# Refining a minibinder against a YkuS family protein

The binder covers a mixed surface on its target, a YkuS family protein from Halobacteroidaceae: hydrophobic side chains from helices and strands, bordered by acidic loops. The 75-residue minibinder meets this surface mainly with its third helix and partly with its first.

Target sequence: MARKISVAVEDDLSNVSQELERRGYEVMDLEEDNLQKVDAIVISGEDKNVMNMSDIKNEASVINADGLSAVEVSEELQNRI

Starting binder: PPAYVIRGKQERERVKRMVRRKGLENHPEVIRLMNRIAQVIDQLEFEILSPTTIFLKQLELYIFFRKIRKIVAAN

Here is the predicted structure of the unmutated complex.
Amino acid sequence: MARKISVAVEDDLSNVSQELERRGYEVMDLEEDNLQKVDAIVISGEDKNVMNMSDIKNEASVINADGLSAVEVSEELQNRI
Amino acid sequence: PPAYVIRGKQERERVKRMVRRKGLENHPEVIRLMNRIAQVIDQLEFEILSPTTIFLKQLELYIFFRKIRKIVAAN
């Protein structure tokens, strides 16, 4: 049985979650307990007060969905694996 | 201190004011989240951590602050 790639997705991004599930990913909610259990993480990029884009760009397993369609998020995820 | 510690401390103070303004200081989940935030900021400031661990802790802070903001918005 092939191993599914697991992705934690911020709960406001249901369109991204649906597209990733359609493509065969295992989607989980973004929770502190899931951070070490998933292969990739998708965030909305809306809360800049704690994290900013320069901190995010150094982490290949994290995708900022701001300005991206669900298909574009999926394509970016494939490039990072 | 690193910029992400400074930002974390600043956001903690903002969130404390929002919580106080809404009278949520004694909300059990707010207390739990504020305690975790303080702990993570202390770890980021005072422990020797790998770059990956630093990033994961910054992401934990993002999650914790977001959860408090949702509680505040619901009240």

All structures and outcomes here come from computed predictions, not from measured binding. Each trial is compared with the reference, the best design so far. Mutations are always in the binder.

## 1. Position 59

Glycine in place of Leu59, on helix 3, makes no clear difference to the calculation. Leucine packs against the target's Leu35, Ile41 and Met51, whereas glycine only grazes Leu35 and Met53. The binder's Leu56 and Tyr62 pick up other hydrophobic contacts, which may compensate. The starting design remains the reference.

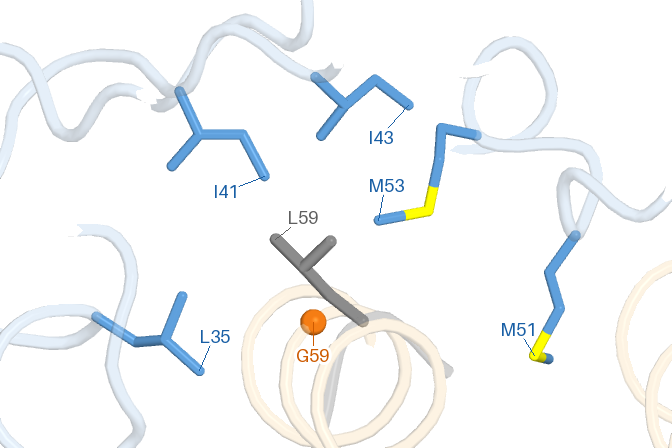
Glycine in place of Leu59 near the target's Leu35, Ile41 and Met51, with the old side chain gray, the new one orange and target residues blue. Dashes in these pictures mark polar contacts in a single prediction; the text follows the consensus of the predictions, so the two can differ.

## 2. Positions 7, 66 and 70

Isoleucine in place of Arg7, lysine in place of Arg66 and arginine in place of Lys70 are together neither favored nor disfavored. On helix 1, position 7 trades a salt bridge to the target's Asp55 for packing on Met53. On helix 3, both positions stay positive and keep their salt bridges to the target's Glu10–Asp12 loop, suggesting that either basic residue serves. The reference stands.

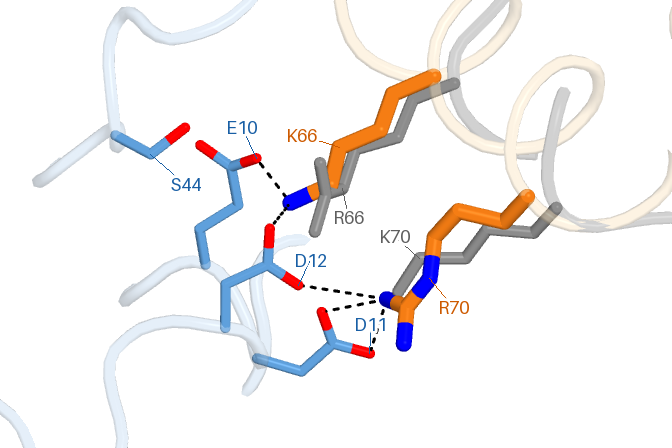
Lysine in place of Arg66 and arginine in place of Lys70, beside the target's Glu10, Asp11 and Asp12.

## 3. Position 55

The calculation favors valine in place of Phe55, on helix 3. Phenylalanine lies against the target's Met51, Glu59 and Val62; valine retains only Glu59, while the binder's Arg66 gains a salt bridge to the target's Glu46. A smaller side chain may let the helix settle more comfortably. This variant becomes the reference.

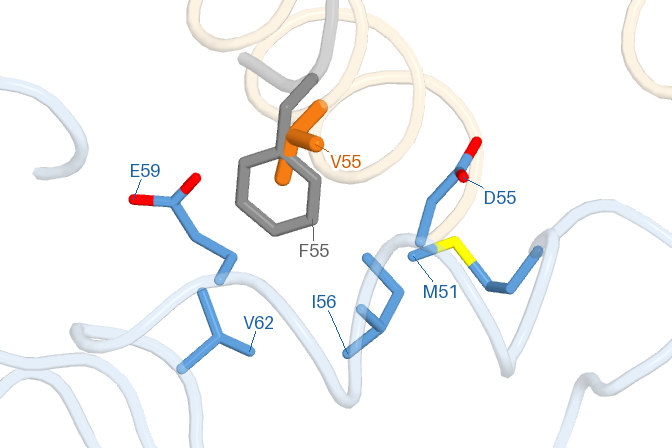
Valine in place of Phe55, with the target's Met51, Glu59 and Val62.

## 4. Position 59

Phenylalanine in place of Leu59 is strongly disfavored. In the new reference, this helix 3 leucine packs only on the target's Leu35, and the ring adds Ile41, Met51, Ile56 and Val62. However, the binder's Tyr62 loses a hydrogen bond to the target's Ser44, and the Glu46 salt bridge disappears. The ring probably fills the hydrophobic patch at its neighbors' expense. Leucine stays.

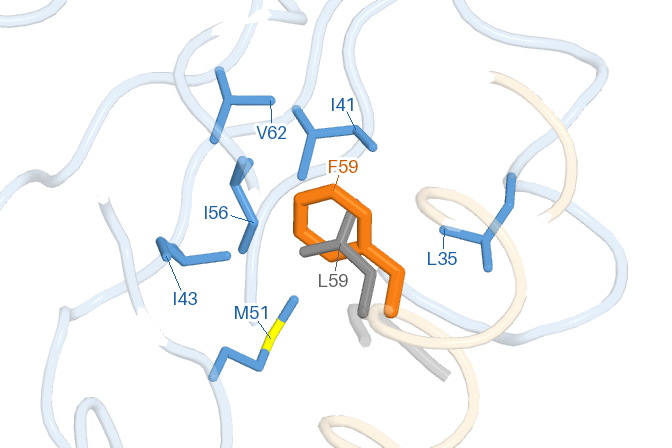
Phenylalanine in place of Leu59 among the target's Leu35, Ile41, Met51, Ile56 and Val62.

## 5. Position 65

With glutamate in place of Phe65, on helix 3, the prediction is essentially unchanged. Packing on the target's Val50 gives way to a glancing contact with Asn49, and the binder's Arg66 switches a salt bridge from the target's Asp11 to Asp47. The aromatic contact seems dispensable, but the mutation is not adopted.

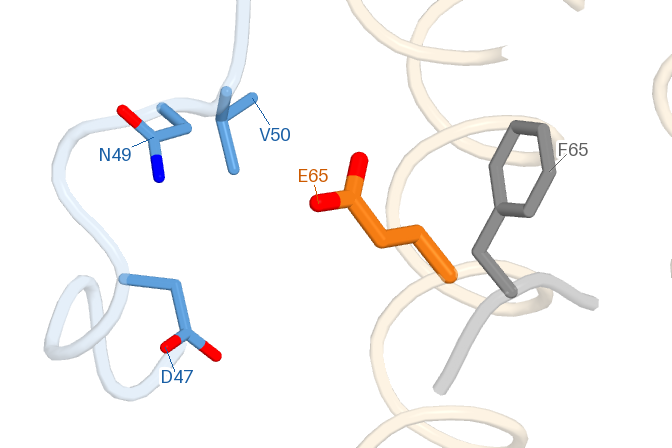
Glutamate in place of Phe65, near the target's Asp47, Asn49 and Val50.

## 6. Positions 52, 63 and 64

The calculation is indifferent to serine in place of Thr52, valine in place of Ile63 and tyrosine in place of Phe64, all on helix 3. Position 52 loses a marginal contact with the target's Glu59. Valine keeps the target's Leu30 and Glu31 but falls short of Leu35, and tyrosine rests on Glu32 as phenylalanine does. These conservative changes appear to preserve the fit, and none is kept.

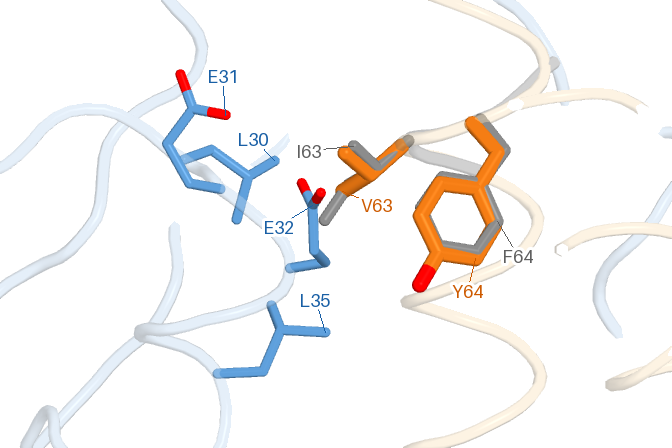
Valine in place of Ile63 and tyrosine in place of Phe64, with the target's Leu30, Glu31, Glu32 and Leu35.

## 7. Position 59

Histidine in place of Leu59 is disfavored by the calculation. It reaches beyond the target's Leu35 to Ile41 and Val62, and the binder again loses its links to the target's Ser44 and Glu46. A rigid ring, here also a polar one, seems ill suited to this hydrophobic spot under helix 3. The reference keeps leucine.

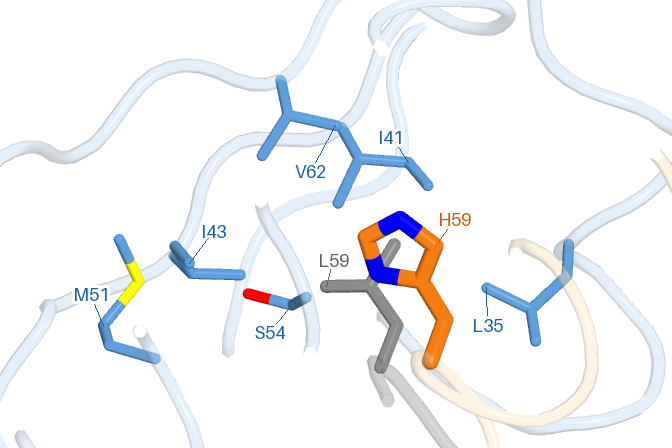
Histidine in place of Leu59, facing the target's Leu35, Ile41 and Val62.

## 8. Positions 56, 58 and 64

Isoleucine in place of Leu56, leucine in place of Gln58 and tyrosine in place of Phe64 come out level with the reference. Along helix 3, positions 56 and 64 keep their respective target partners, Gln36 and Glu32, while position 58 moves from the target's Met51 to its Ile56. Exchanging one hydrophobic partner for another apparently gains little, and the set is dropped.

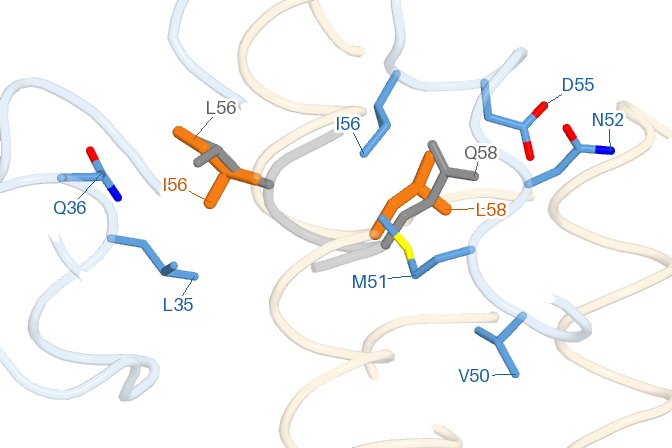
Leucine in place of Gln58 and isoleucine in place of Leu56, near the target's Gln36, Met51 and Ile56.

## 9. Position 63

Tested alone, valine in place of Ile63 is neither favored nor disfavored. As in trial 6, the shorter helix 3 side chain holds the target's Leu30 and Glu31 but releases Leu35. The binder's Glu60 takes up that contact and its Arg32 pairs with the target's Glu32, perhaps offsetting the loss. Isoleucine is retained.

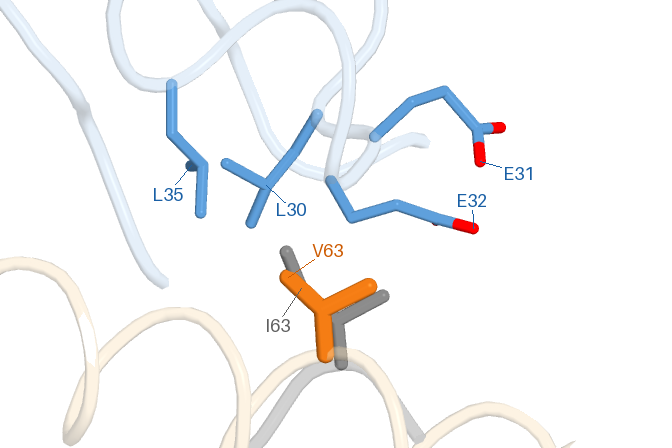
Valine in place of Ile63, beside the target's Leu30, Glu31 and Leu35.

## 10. Positions 11, 59 and 65

The calculation strongly disfavors the combination of leucine in place of Glu11, phenylalanine in place of Leu59 and methionine in place of Phe65. On helix 1, leucine keeps contact with the target's Val50 and removes a negative charge near Asp47. On helix 3, methionine shifts from the target's Val50 to Asp47, and phenylalanine occupies the same patch as in trial 4. Since that ring is strongly disfavored alone, it is the likeliest cause. Nothing carries forward.

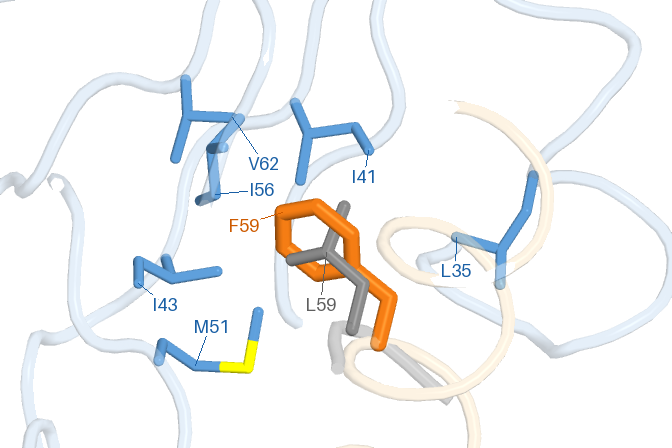
Phenylalanine in place of Leu59, with the target's Leu35, Ile41, Met51, Ile56 and Val62.

## 11. Positions 59, 62 and 70

Methionine in place of Leu59, histidine in place of Tyr62 and methionine in place of Lys70, all on helix 3, are jointly disfavored. Met59 extends to the target's Ile41, Ile43 and Val62. His62 keeps a hydrogen bond to the target's Glu10 and adds one to Asp47, but lacks tyrosine's bonds to Ser44 and the Gly45 backbone and its packing on Ile43. Uncharged Met70 gives up salt bridges to the target's Asp11 and Asp12. Any of these could contribute, and the reference holds.

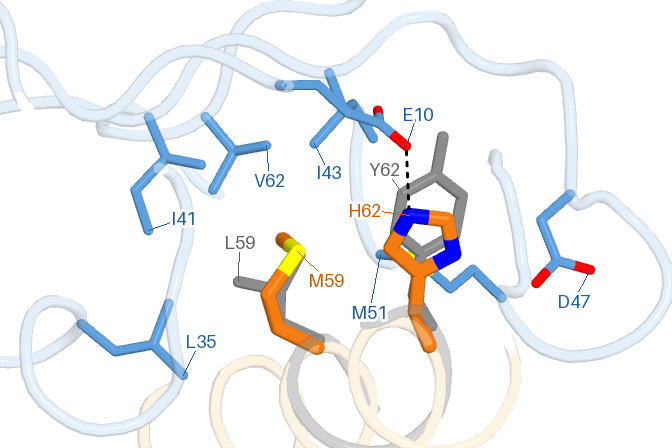
Histidine in place of Tyr62 and methionine in place of Leu59, near the target's Glu10, Ile41, Ile43 and Asp47.

## 12. Positions 16, 33 and 56

Glutamate in place of Lys16, asparagine in place of Leu33 and isoleucine in place of Leu56 are together favored by the calculation. Positions 16 and 33, on helices 1 and 2, make no lasting target contact before or after. On helix 3, isoleucine adds the target's Leu35 to the existing Gln36 contact. That may help, but the same mutation was in the neutral set of trial 8, so the contacts leave the cause open. The salt bridge to the target's Glu46 disappears, so it seems inessential. All three mutations enter the reference.

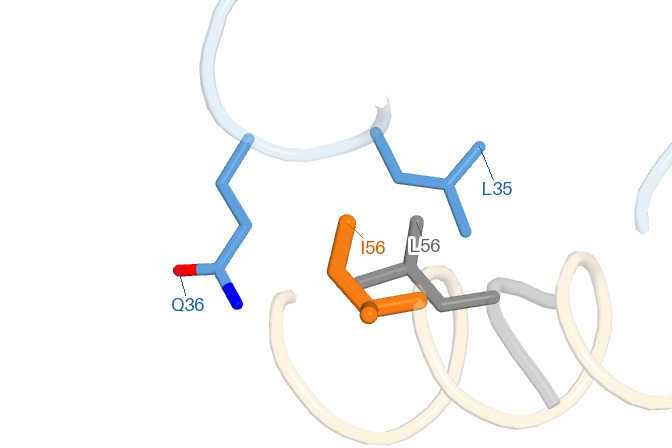
Isoleucine in place of Leu56, against the target's Leu35 and Gln36.

## 13. Positions 8, 55 and 56

Tyrosine in place of Gly8, arginine in place of Val55 and serine in place of Ile56 produce a heavily disfavored variant. On helix 1, tyrosine adds packing on the target's Val50. On helix 3, arginine reaches the target's Ile56 and hydrogen-bonds to the Glu59 backbone, while small, polar serine only brushes Leu35 and Gln36. The binder's Tyr62 also loses its bond to the target's Gly45 backbone. Renewed bulk at 55 or lost packing at 56 could be responsible. The set is discarded.

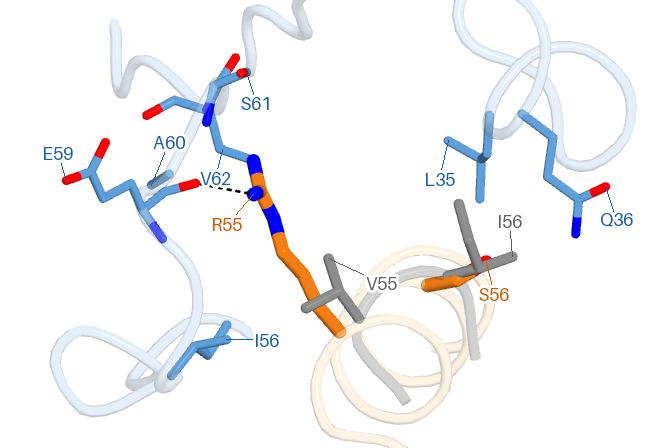
Arginine in place of Val55 and serine in place of Ile56, with the target's Leu35, Gln36, Ile56 and Glu59.

## 14. Positions 58, 64 and 66

Asparagine in place of Gln58, leucine in place of Phe64 and valine in place of Arg66 are strongly disfavored as a group. On helix 3, position 58 loses its packing on the target's Ser54, and position 64 nearly lets go of Glu32. Valine cannot replace arginine's salt bridges to the target's Glu10, Asp11 and Asp12. The lost charge is a plausible cause, though it is not tested alone. The reference is unchanged.

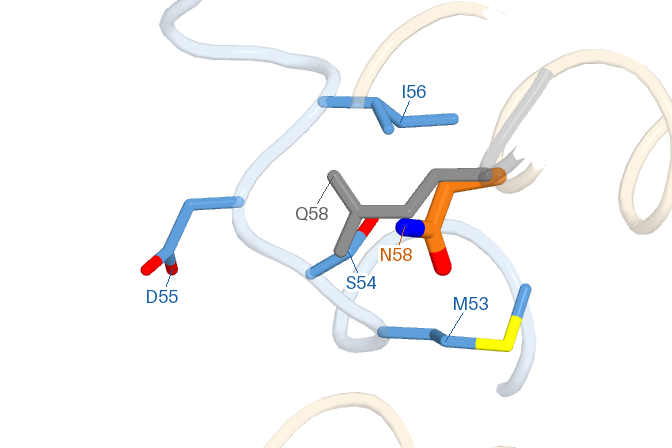
Asparagine in place of Gln58, near the target's Met53, Ser54 and Ile56.

## 15. Position 7

Tryptophan in place of Arg7, on helix 1, draws no clear preference from the calculation. Arginine packs on the target's Met53, hydrogen-bonds to the Asn52 backbone and pairs with Asp55. Tryptophan abandons those polar links and spans the target's Val50 and Met53, apparently an even trade. Arginine stays in the reference.

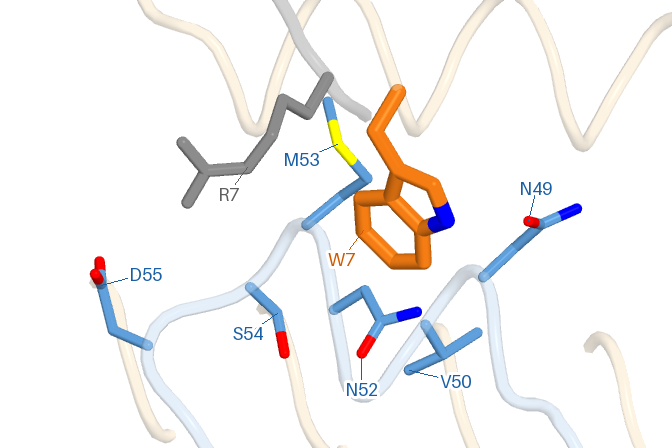
Tryptophan in place of Arg7, with the target's Val50, Asn52, Met53 and Asp55.

## 16. Position 7

Leucine in place of Arg7 is favored by the calculation. It keeps only the packing on the target's Met53, but other binder residues gain: Glu11 hydrogen-bonds to the target's Asn49, Gln58 bonds to the Asp55 backbone, and Tyr62 packs on Gly45. Leucine's shape may let helix 1 and its neighbors sit closer. Hydrophobicity alone is an unlikely explanation, since tryptophan and the isoleucine-containing set of trial 2 bring no gain. This variant is the new reference.

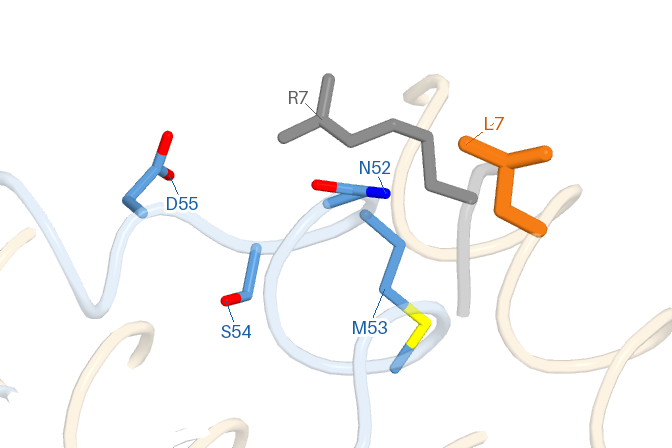
Leucine in place of Arg7, beside the target's Asn52, Met53 and Asp55.

## 17. Positions 63, 64 and 70

The calculation strongly disfavors phenylalanine in place of Ile63, arginine in place of Phe64 and arginine in place of Lys70. In the reference, these helix 3 residues pack on the target's Leu30, Glu31, Glu32 and Leu35 and pair with Asp11 and Asp12. The variant cannot be placed reliably on the target, so its contacts are unknown. Arg70 is tolerated in trial 2, which casts suspicion on crowding at 63 or the lost ring at 64. The reference stands.

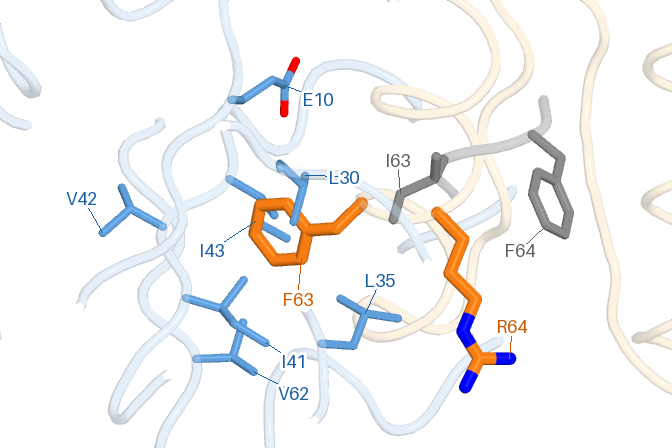
Phenylalanine in place of Ile63 and arginine in place of Phe64, with the variant overlaid on the reference pose near the target's Leu30, Leu35 and Ile41.

## The final design and the target's preferences

The best design is that of trial 16, carrying Leu7, Glu16, Asn33, Val55 and Ile56. The calculation strongly favors it over the start and models its interface with confidence.

Final binder: PPAYVILGKQERERVERMVRRKGLENHPEVIRNMNRIAQVIDQLEFEILSPTTIVIKQLELYIFFRKIRKIVAAN

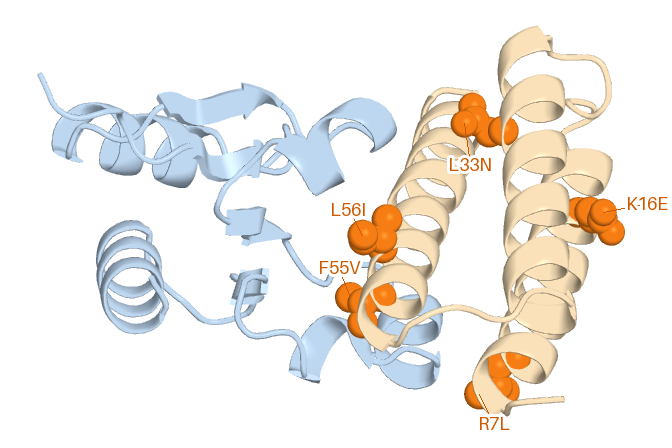
The final complex, with the target pale blue, the binder pale orange and side chains that differ from the start as orange spheres.

The predictions favor a third helix that presents modest aliphatic side chains: valine at 55, isoleucine or leucine at 56, leucine at 59, and isoleucine or valine at 63. On helix 1, they favor leucine at 7 against the target's Met53.

The favored designs all retain Tyr62, which packs on the target's Ile43 and Met51 and, in the final model, hydrogen-bonds to Glu10, Ser44 and Gly45. They also keep positive residues at 66 and 70 for the target's Glu10–Asp12 loop, Lys67 for its Glu31 and Glu32, and an aromatic ring at 64. Support for these is less direct, because none is removed on its own. Position 65 appears more permissive.

The clearest thing to avoid is a ring at 59, even though it touches more of the target. Bulk at 55 or 63, a small polar residue at 56, and loss of charge facing the acidic loop also warrant caution. On this surface, the predictions appear to favor side chains that fit alongside their neighbors over those that reach furthest.